Substitutions in a minibinder against an ABC transporter ATP-binding protein

The target was an ABC transporter ATP-binding protein from Lactobacillales.

Target sequence: MTIQVKGLRKKYFNKEAVKGVDFTIEPESIIGLLGRNGAGKSTVLNMIARRIEKTSGDITLDGVDLHKTPRAMHQVYLSSTENWFPKEYKFKDLLSIYKKTYPEFDSEFAEELIKVFGVNVKERFSKASTGYQSIMKIILALCNPSEYIFMDEPVLGLDANHRHIFNKKLLEAYARNPRTFVIATHLIEEVASFLEKVIVIKDGVVTEEVMVEEVLGKGYVVSGATSLVQEFVADKNVQETEQIGNITRAVVIGKKGEIPQGLDFSPLTLQDYFISITRKENE

Starting binder sequence: MSLEDIEQFAKEQPALNLDDLFFIYGRVEKQIEEEGKEYSEEEEKELFEKLLKEFIEEMEKNN

Predicted starting complex, target first:
């Protein structure tokens, strides 16, 4: 079952926040929705989850209006950046009601996540830091059995170690119960290597919708002593270079040949790809 | 609204997700805050039930 978004618009009084976007959300996929803050990510997710009214356009599941199909809407879970939980609720209260409401809530995985993230279940959600609130919402979302899990900025306020843990546990959640995860973020990190698809939104417009496999096969990264890298890439299609001291890193588009001794090769990352395409837009 | 109230509403509306119920609760809190007056527990629950009913009716419409 596939969600299709066609011509989706949202206009507020004097601003069009979403300007007629089109994209597809495939089943059993990990999909990135990328953009800077204010690009329209939250507005799009809130319209899909019927938190706000769309101005125009269509959101369908297998060609049927998603918002007029209660059975289909039940398969959509949104972990929003906004916090709607009653102020007095402790995390254990949230866990209790999720377990009671969802017969297939993954309680075993939730206990694992609590231990790995070091969560005090007796802490009130409203009194927790932004990062701790993000962890609590991650646990609830990853253990939720819905077919479409939308996570809006799930790593907000997390340090690098916790973001790494999230990336690993997202993949584990998928392996335990394959379903669709849509991760809206302005940061692509290690999760990018596991995404099937990336959708880029900028200023209310979808500017890119690409399969990850297609992007990662298009190039590579070479690094080493600056003179050796410069000599190697002199006849290559270089998209980006970065120099720190006498070490240079270059993003190259094209097939990898033999790498000379003294140079290191690594695979192209989605972060490298998106840096390369945004240079052109900033010019 | 108590945990028991949310549990009861979830049982009565098995087609809704918890994020729907918590979203409706959030709308209740925002409306109370904007009005700047105190709601009794009963008044808060009545407002929640009103917004919940409206949410469900919009889902059940044939168009």
């Amino acid at each position: 079952m596939t969600i299709q978004v066609k011509g989706l618009r949202k206009k507020y009084f004097n601003k069009e926040a979403v300007k007629g976007v089109d994209f597809t959300i495939e089943p059993e996929s990990i999909i990135g929705l990328l953009g800077r803050n204010g690009a329209g990510k939250s507005t799009v997710l809130n319209m899909i989850a019927r938190r706000i009214e769309k101005t125009s356009g269509d959101i369908t599941l297998d060609g049927v209006d998603l918002h007029k199909t209660p059975r289909a809407m039940h398969q959509v879970y949104l972990s929003s950046t906004e916090n709607w939980f009653p102020k007095e609720y402790k995390f254990k209260d949230l866990l209790s009601i999720y377990k009671k409401t969802y017969p297939e809530f993954d309680s075993e995985f939730a206990e694992e996540l609590i231990k790995v993230f070091g969560v005090n279940v007796k802490e009130r959600f409203s009194k927790a830091s932004t990062g701790y609130q993000s962890i609590m919402k991650i646990i609830l979302a990853l253990c939720n059995p819905s077919e479409y899990i939308f996570m809006d900025e799930p790593v907000l306020g997390l340090d690098a170690n916790h973001r790494h843990i999230f990336n690993k546990k997202l993949l584990e959640a998928y392996a335990r119960n394959p379903r669709t995860f849509v991760i809206a973020t302005h940061l692509i990190e290690e999760v990018a290597s596991f995404l099937e698809k990336v959708i880029v939104i900028k200023d209310g417009v979808v500017t890119e919708e690409v399969m990850v496999e297609e992007v990662l096969g298009k190039g590579y990264v070479v690094s080493g002593a600056t003179s050796l890298v410069q000599e190697f890439v002199a006849d290559k299609n270089v998209q980006e270079t970065e120099q720190i001291g006498n070490i240079t890193r270059a993003v190259v588009i094209g097939k990898k040949g033999e790498i000379p001794q003294g140079l290191d090769f690594s695979p192209l990352t989605l972060q490298d790809y998106f840096i390369s395409i945004t240079r052109k837009e900033n010019e | 609204m108590s945990l028991e109230d949310i549990e009861q509403f979830a049982k009565e509306q098995p087609a809704l997700n918890l994020d729907d119920l918590f979203f409706i609760y959030g709308r209740v809190e925002k409306q109370i805050e904007e009005e700047g007056k105190e709601y009794s527990e009963e008044e808060e629950k009545e407002l929640f039930e009103k917004l919940l009913k409206e949410f469900i009716e919009e889902m059940e419409k044939n168009n």

All structures and binding effects here were computed rather than measured, and may be mistaken.

Variant 1. The predicted effect of N17T on binding was positive. In the loop before binder helix 2, N17 had hydrogen-bonded to target Y102 and the backbone of H74 and V76. T17 gave up those bonds and rested against target M73 and H74. Binder L16 gained a backbone hydrogen bond to target H74 and binder D20 a salt bridge to target R50, while binder L18 and D19 lost polar contacts. The branched threonine may have seated the loop more favorably, though this mixed exchange did not establish a cause. The variant became the current lead.

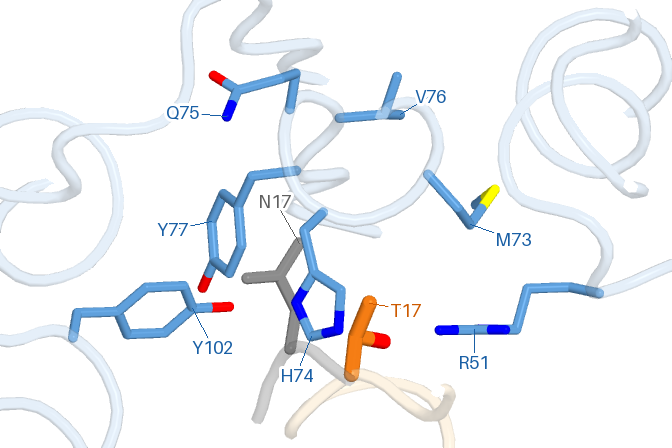
N17T near target M73, H74, V76 and Y102, with the old side chain gray, the new one orange and target residues blue. These views use one predicted model apiece and draw its polar contacts as dashes; some don't hold up in repeat predictions, and the text doesn't count them.

Variant 2. Per the model, D20E moved binding downward relative to the current lead. On binder helix 2, D20 had formed salt bridges with both target R50 and R51, whereas E20 kept only the one to R50. The charge was unchanged, so the extra methylene probably placed the carboxylate poorly for R51. D20 was retained.

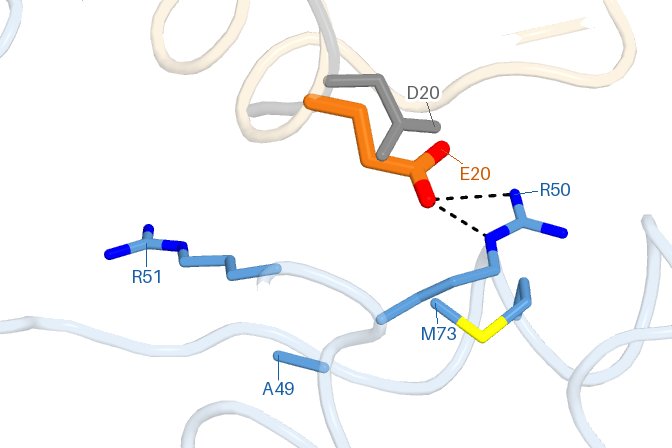
D20E with target R50 and R51.

Variant 3. The D20T variant was predicted to bind less strongly than the current lead. Threonine lost both salt bridges and only grazed target R51. Binder L18 and D19 recovered polar contacts, but binder L16, E29 and E33 lost theirs. A neutral hydroxyl was apparently a poor replacement for a carboxylate beside two arginines, and the substitution was dropped.

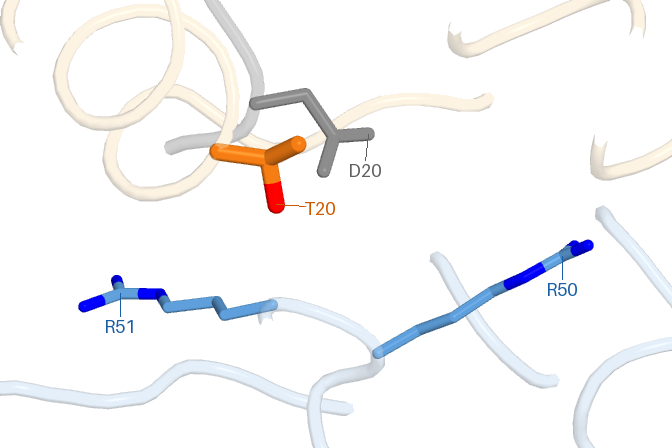
D20T beside target R50 and R51.

Variant 4. Carrying L51F, the design was expected to bind about as well as the current lead. Neither leucine nor phenylalanine at this position on binder helix 3 made a lasting contact with the target, which probably explains why the larger ring mattered little. Leucine stayed.

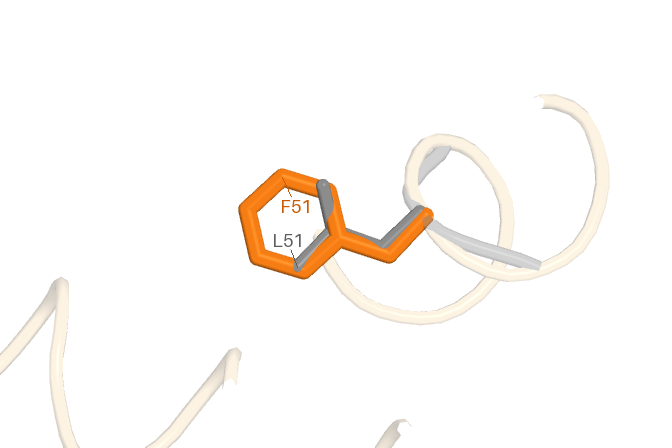
L51F, with no target residue near enough to draw.

Variant 5. The computed effect of M1K on binding was negative. At the binder's N terminus, M1 had hydrogen-bonded through its backbone to target Y89. K1 made no stable contact, and binder S2 also lost its backbone bond to Y89. Because these were main-chain bonds, lysine may have acted indirectly, by shifting the terminus. M1 was kept.

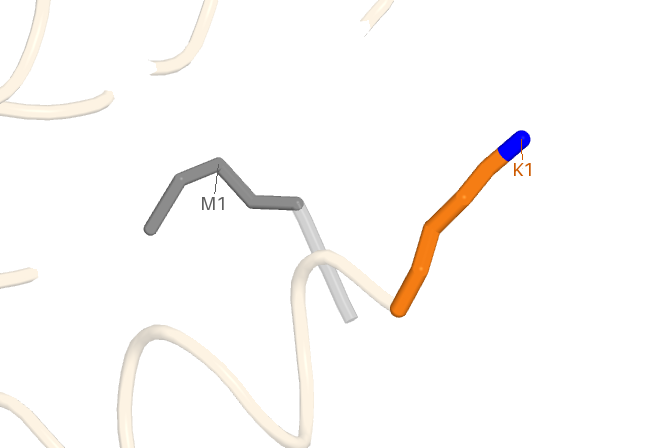
M1K, with the old binder overlaid on the new pose and no target residue close enough to show.

Variant 6. With D19Q, modelled binding rose above that of the current lead. Near the start of binder helix 2, D19 had packed against target Y77 and hydrogen-bonded through its own backbone to target R51. Q19 preserved both contacts and added a hydrogen bond to the backbone of target L78. An amide can donate as well as accept hydrogen bonds and is less costly to bury than a carboxylate, which plausibly suited this target strand. The variant, now carrying N17T and D19Q, became the current lead.

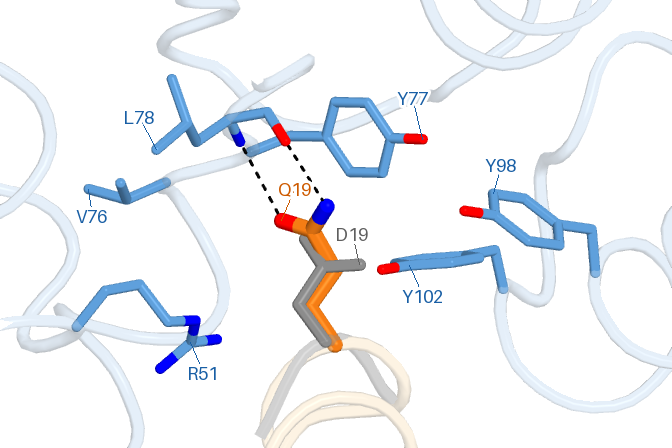
D19Q among target R51, Y77 and L78.

Variant 7. The Q19N variant was predicted to bind about as strongly as the current lead. The shorter amide still contacted target Y77 and bonded to the L78 backbone. Both its own backbone bond to target R51 and the salt bridge from binder D20 to R51 disappeared, while new contacts, including one from binder A15 to target R50, may have compensated. The amide group thus seemed to matter more than side-chain length. Q19 remained.

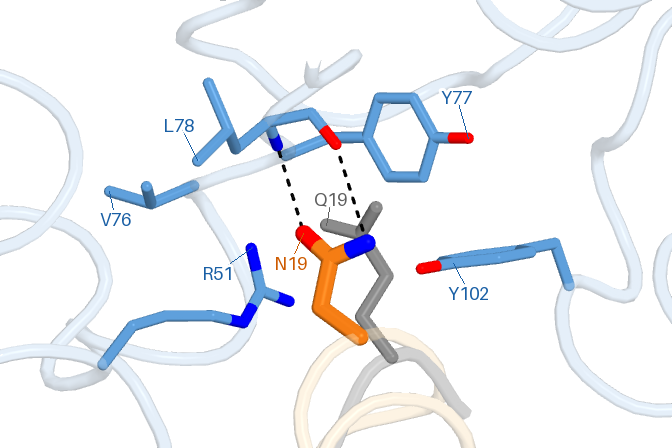
Q19N with target R51, Y77 and L78.

Variant 8. Carrying L18Y, the design was predicted to be a far weaker binder than the current lead. On binder helix 2, L18 had nestled among target I97, Y98, T101 and Y102, but Y18 reached only I97 and T101. Binder L3 also lost contact with target D93, and binder P14 its backbone bond to target H74. The long, rigid phenol probably could not fit a hydrophobic site that accommodated leucine, and so disturbed the surrounding interface. It was discarded.

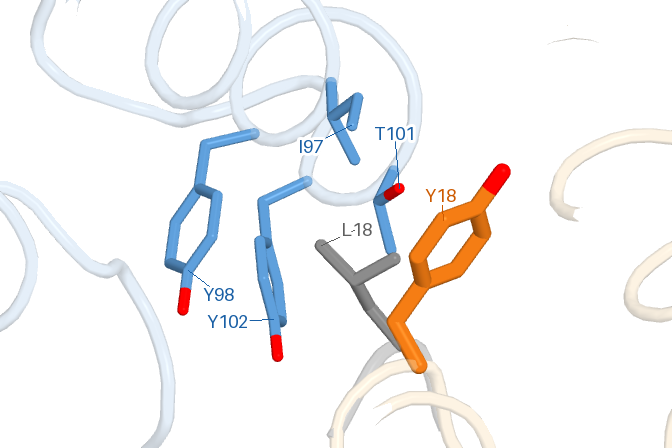
L18Y against target I97, Y98, T101 and Y102.

Variant 9. The predicted effect of R27K on binding was roughly neutral. Arginine and lysine at this position on binder helix 2 each only brushed target W84. Exchanging one long, positive side chain for another at the margin apparently changed little, and R27 stayed.

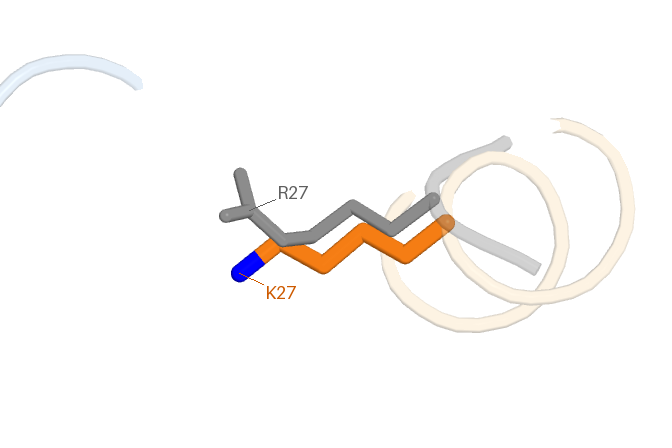
R27K, with no target residue within drawing range.

Variant 10. Per the model, M59R moved binding upward from the current lead. On binder helix 3, M59 had simply lain against target R50. R59 kept that contact and added a hydrogen bond to the R50 backbone. Binder N63 also gained a hydrogen bond to R50, although binder D20 lost its salt bridge there. The new bonds apparently outweighed both that loss and the placement of a positive charge near target R50 and R51. M59R joined the current lead.

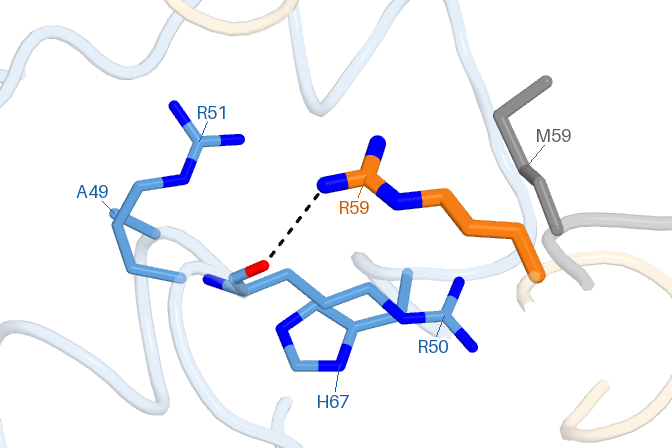
M59R alongside target A49, R50, R51 and H67.

Variant 11. The L3F variant was expected to bind less strongly than the current lead. On binder helix 1, L3 had packed against target Y89 and D93. F3 instead lay against target S96, I97 and K100, with a backbone hydrogen bond to Y89. The ring seemingly left the spot that leucine had filled, and its new contacts did not make up for the move. L3 was retained.

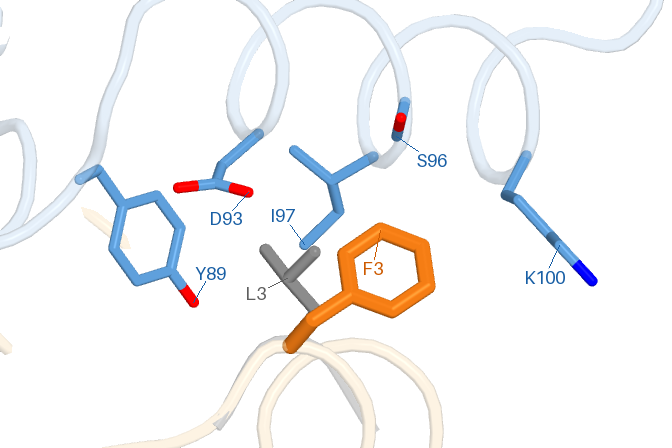
L3F near target Y89, D93, S96, I97 and K100.

Variant 12. With D20V, the design was modelled as a much weaker binder than the current lead. Binder D20 had held a salt bridge to target R51, whereas V20 had no steady partner. Backbone bonds from binder Q19 to target R51 and from binder M1 to target Y89 vanished too. Valine offers no charge and fits helices poorly, and both may have contributed. Together with D20E and D20T, this suggested a preference for a short, acidic side chain. D20 stayed.

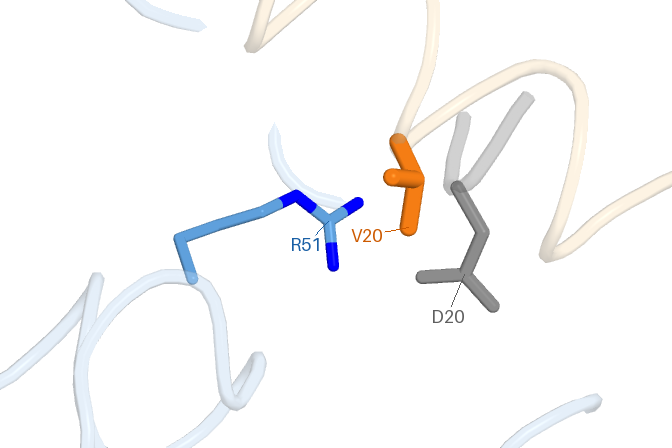
D20V next to target R51.

Variant 13. The computed effect of R59W on binding was negative. Tryptophan still packed against target R50 but lost arginine's hydrogen bond to its backbone, and binder N63 lost its bond to R50 as well. Removing the like-charge pairing and restoring the salt bridge from binder D20 to R50 did not compensate. As with methionine, packing alone seemed less useful than packing combined with a hydrogen bond. R59 was kept.

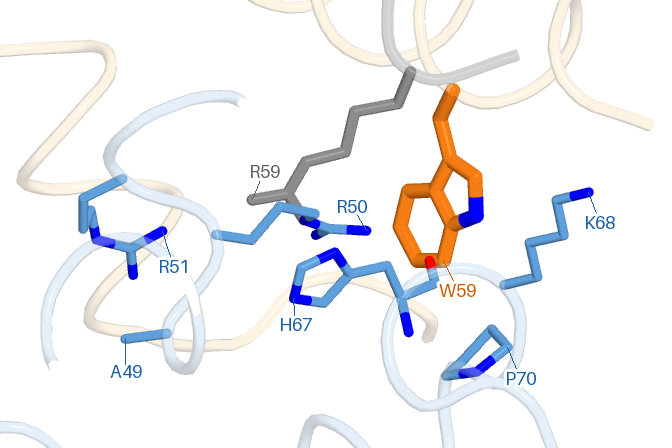
R59W with target R50, R51, K68 and P70.

Variant 14. Per the model, E29K moved binding downward from the current lead. On binder helix 2, E29 had packed against target K87 and hydrogen-bonded to its backbone, despite the nearby acidic E88. K29 made no lasting contact, and binder Q19 and R59 lost their hydrogen bonds to target R51 and R50, respectively. Lysine cannot accept a bond from a backbone NH and may have been repelled by K87. The substitution was not kept.

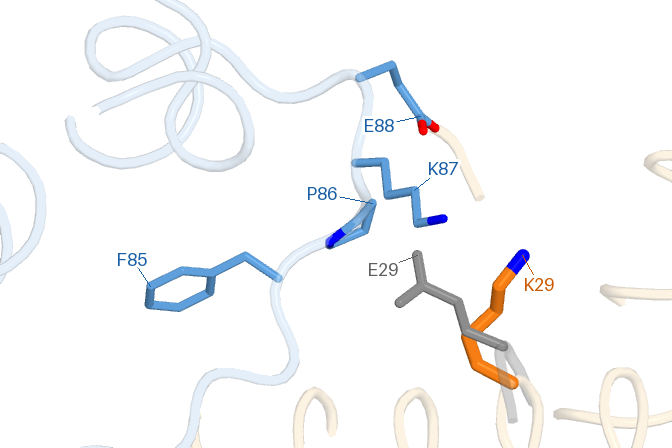
E29K beside target P86, K87 and E88.

The best design overall carried N17T, D19Q and M59R. It was predicted to bind far better than the starting binder, with a confidently modelled interface.

Final binder sequence: MSLEDIEQFAKEQPALTLQDLFFIYGRVEKQIEEEGKEYSEEEEKELFEKLLKEFIEEREKNN

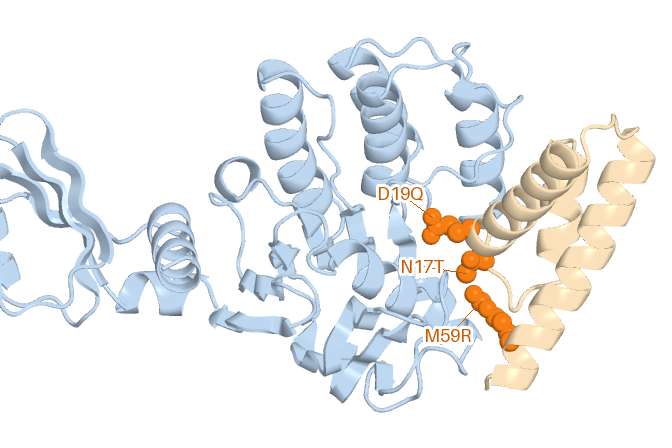
The final complex, with the target pale blue, the binder pale orange and the substituted side chains as orange spheres.

For this target, the predictions favored a hydrophobic center bordered by well-placed polar groups. Leucine suited binder position 18, against target I97, Y98, T101 and Y102, and position 3, against target Y89 and D93. Binder F22, F23 and Y25 covered the target's W84 to P86 loop, though they were never varied. Around this center, the model preferred threonine at binder position 17 by target H74, a neutral amide at 19 for the target L78 backbone, and aspartate at 20 for target R51. It also favored glutamate at 29 for target K87 and arginine at 59 for the target R50 backbone. Binder positions 27 and 51 tolerated the substitutions tried. The predictions argued against aromatic rings at 3, 18 and 59, lysine at 1 and 29, and lengthening or neutralizing the aspartate at 20.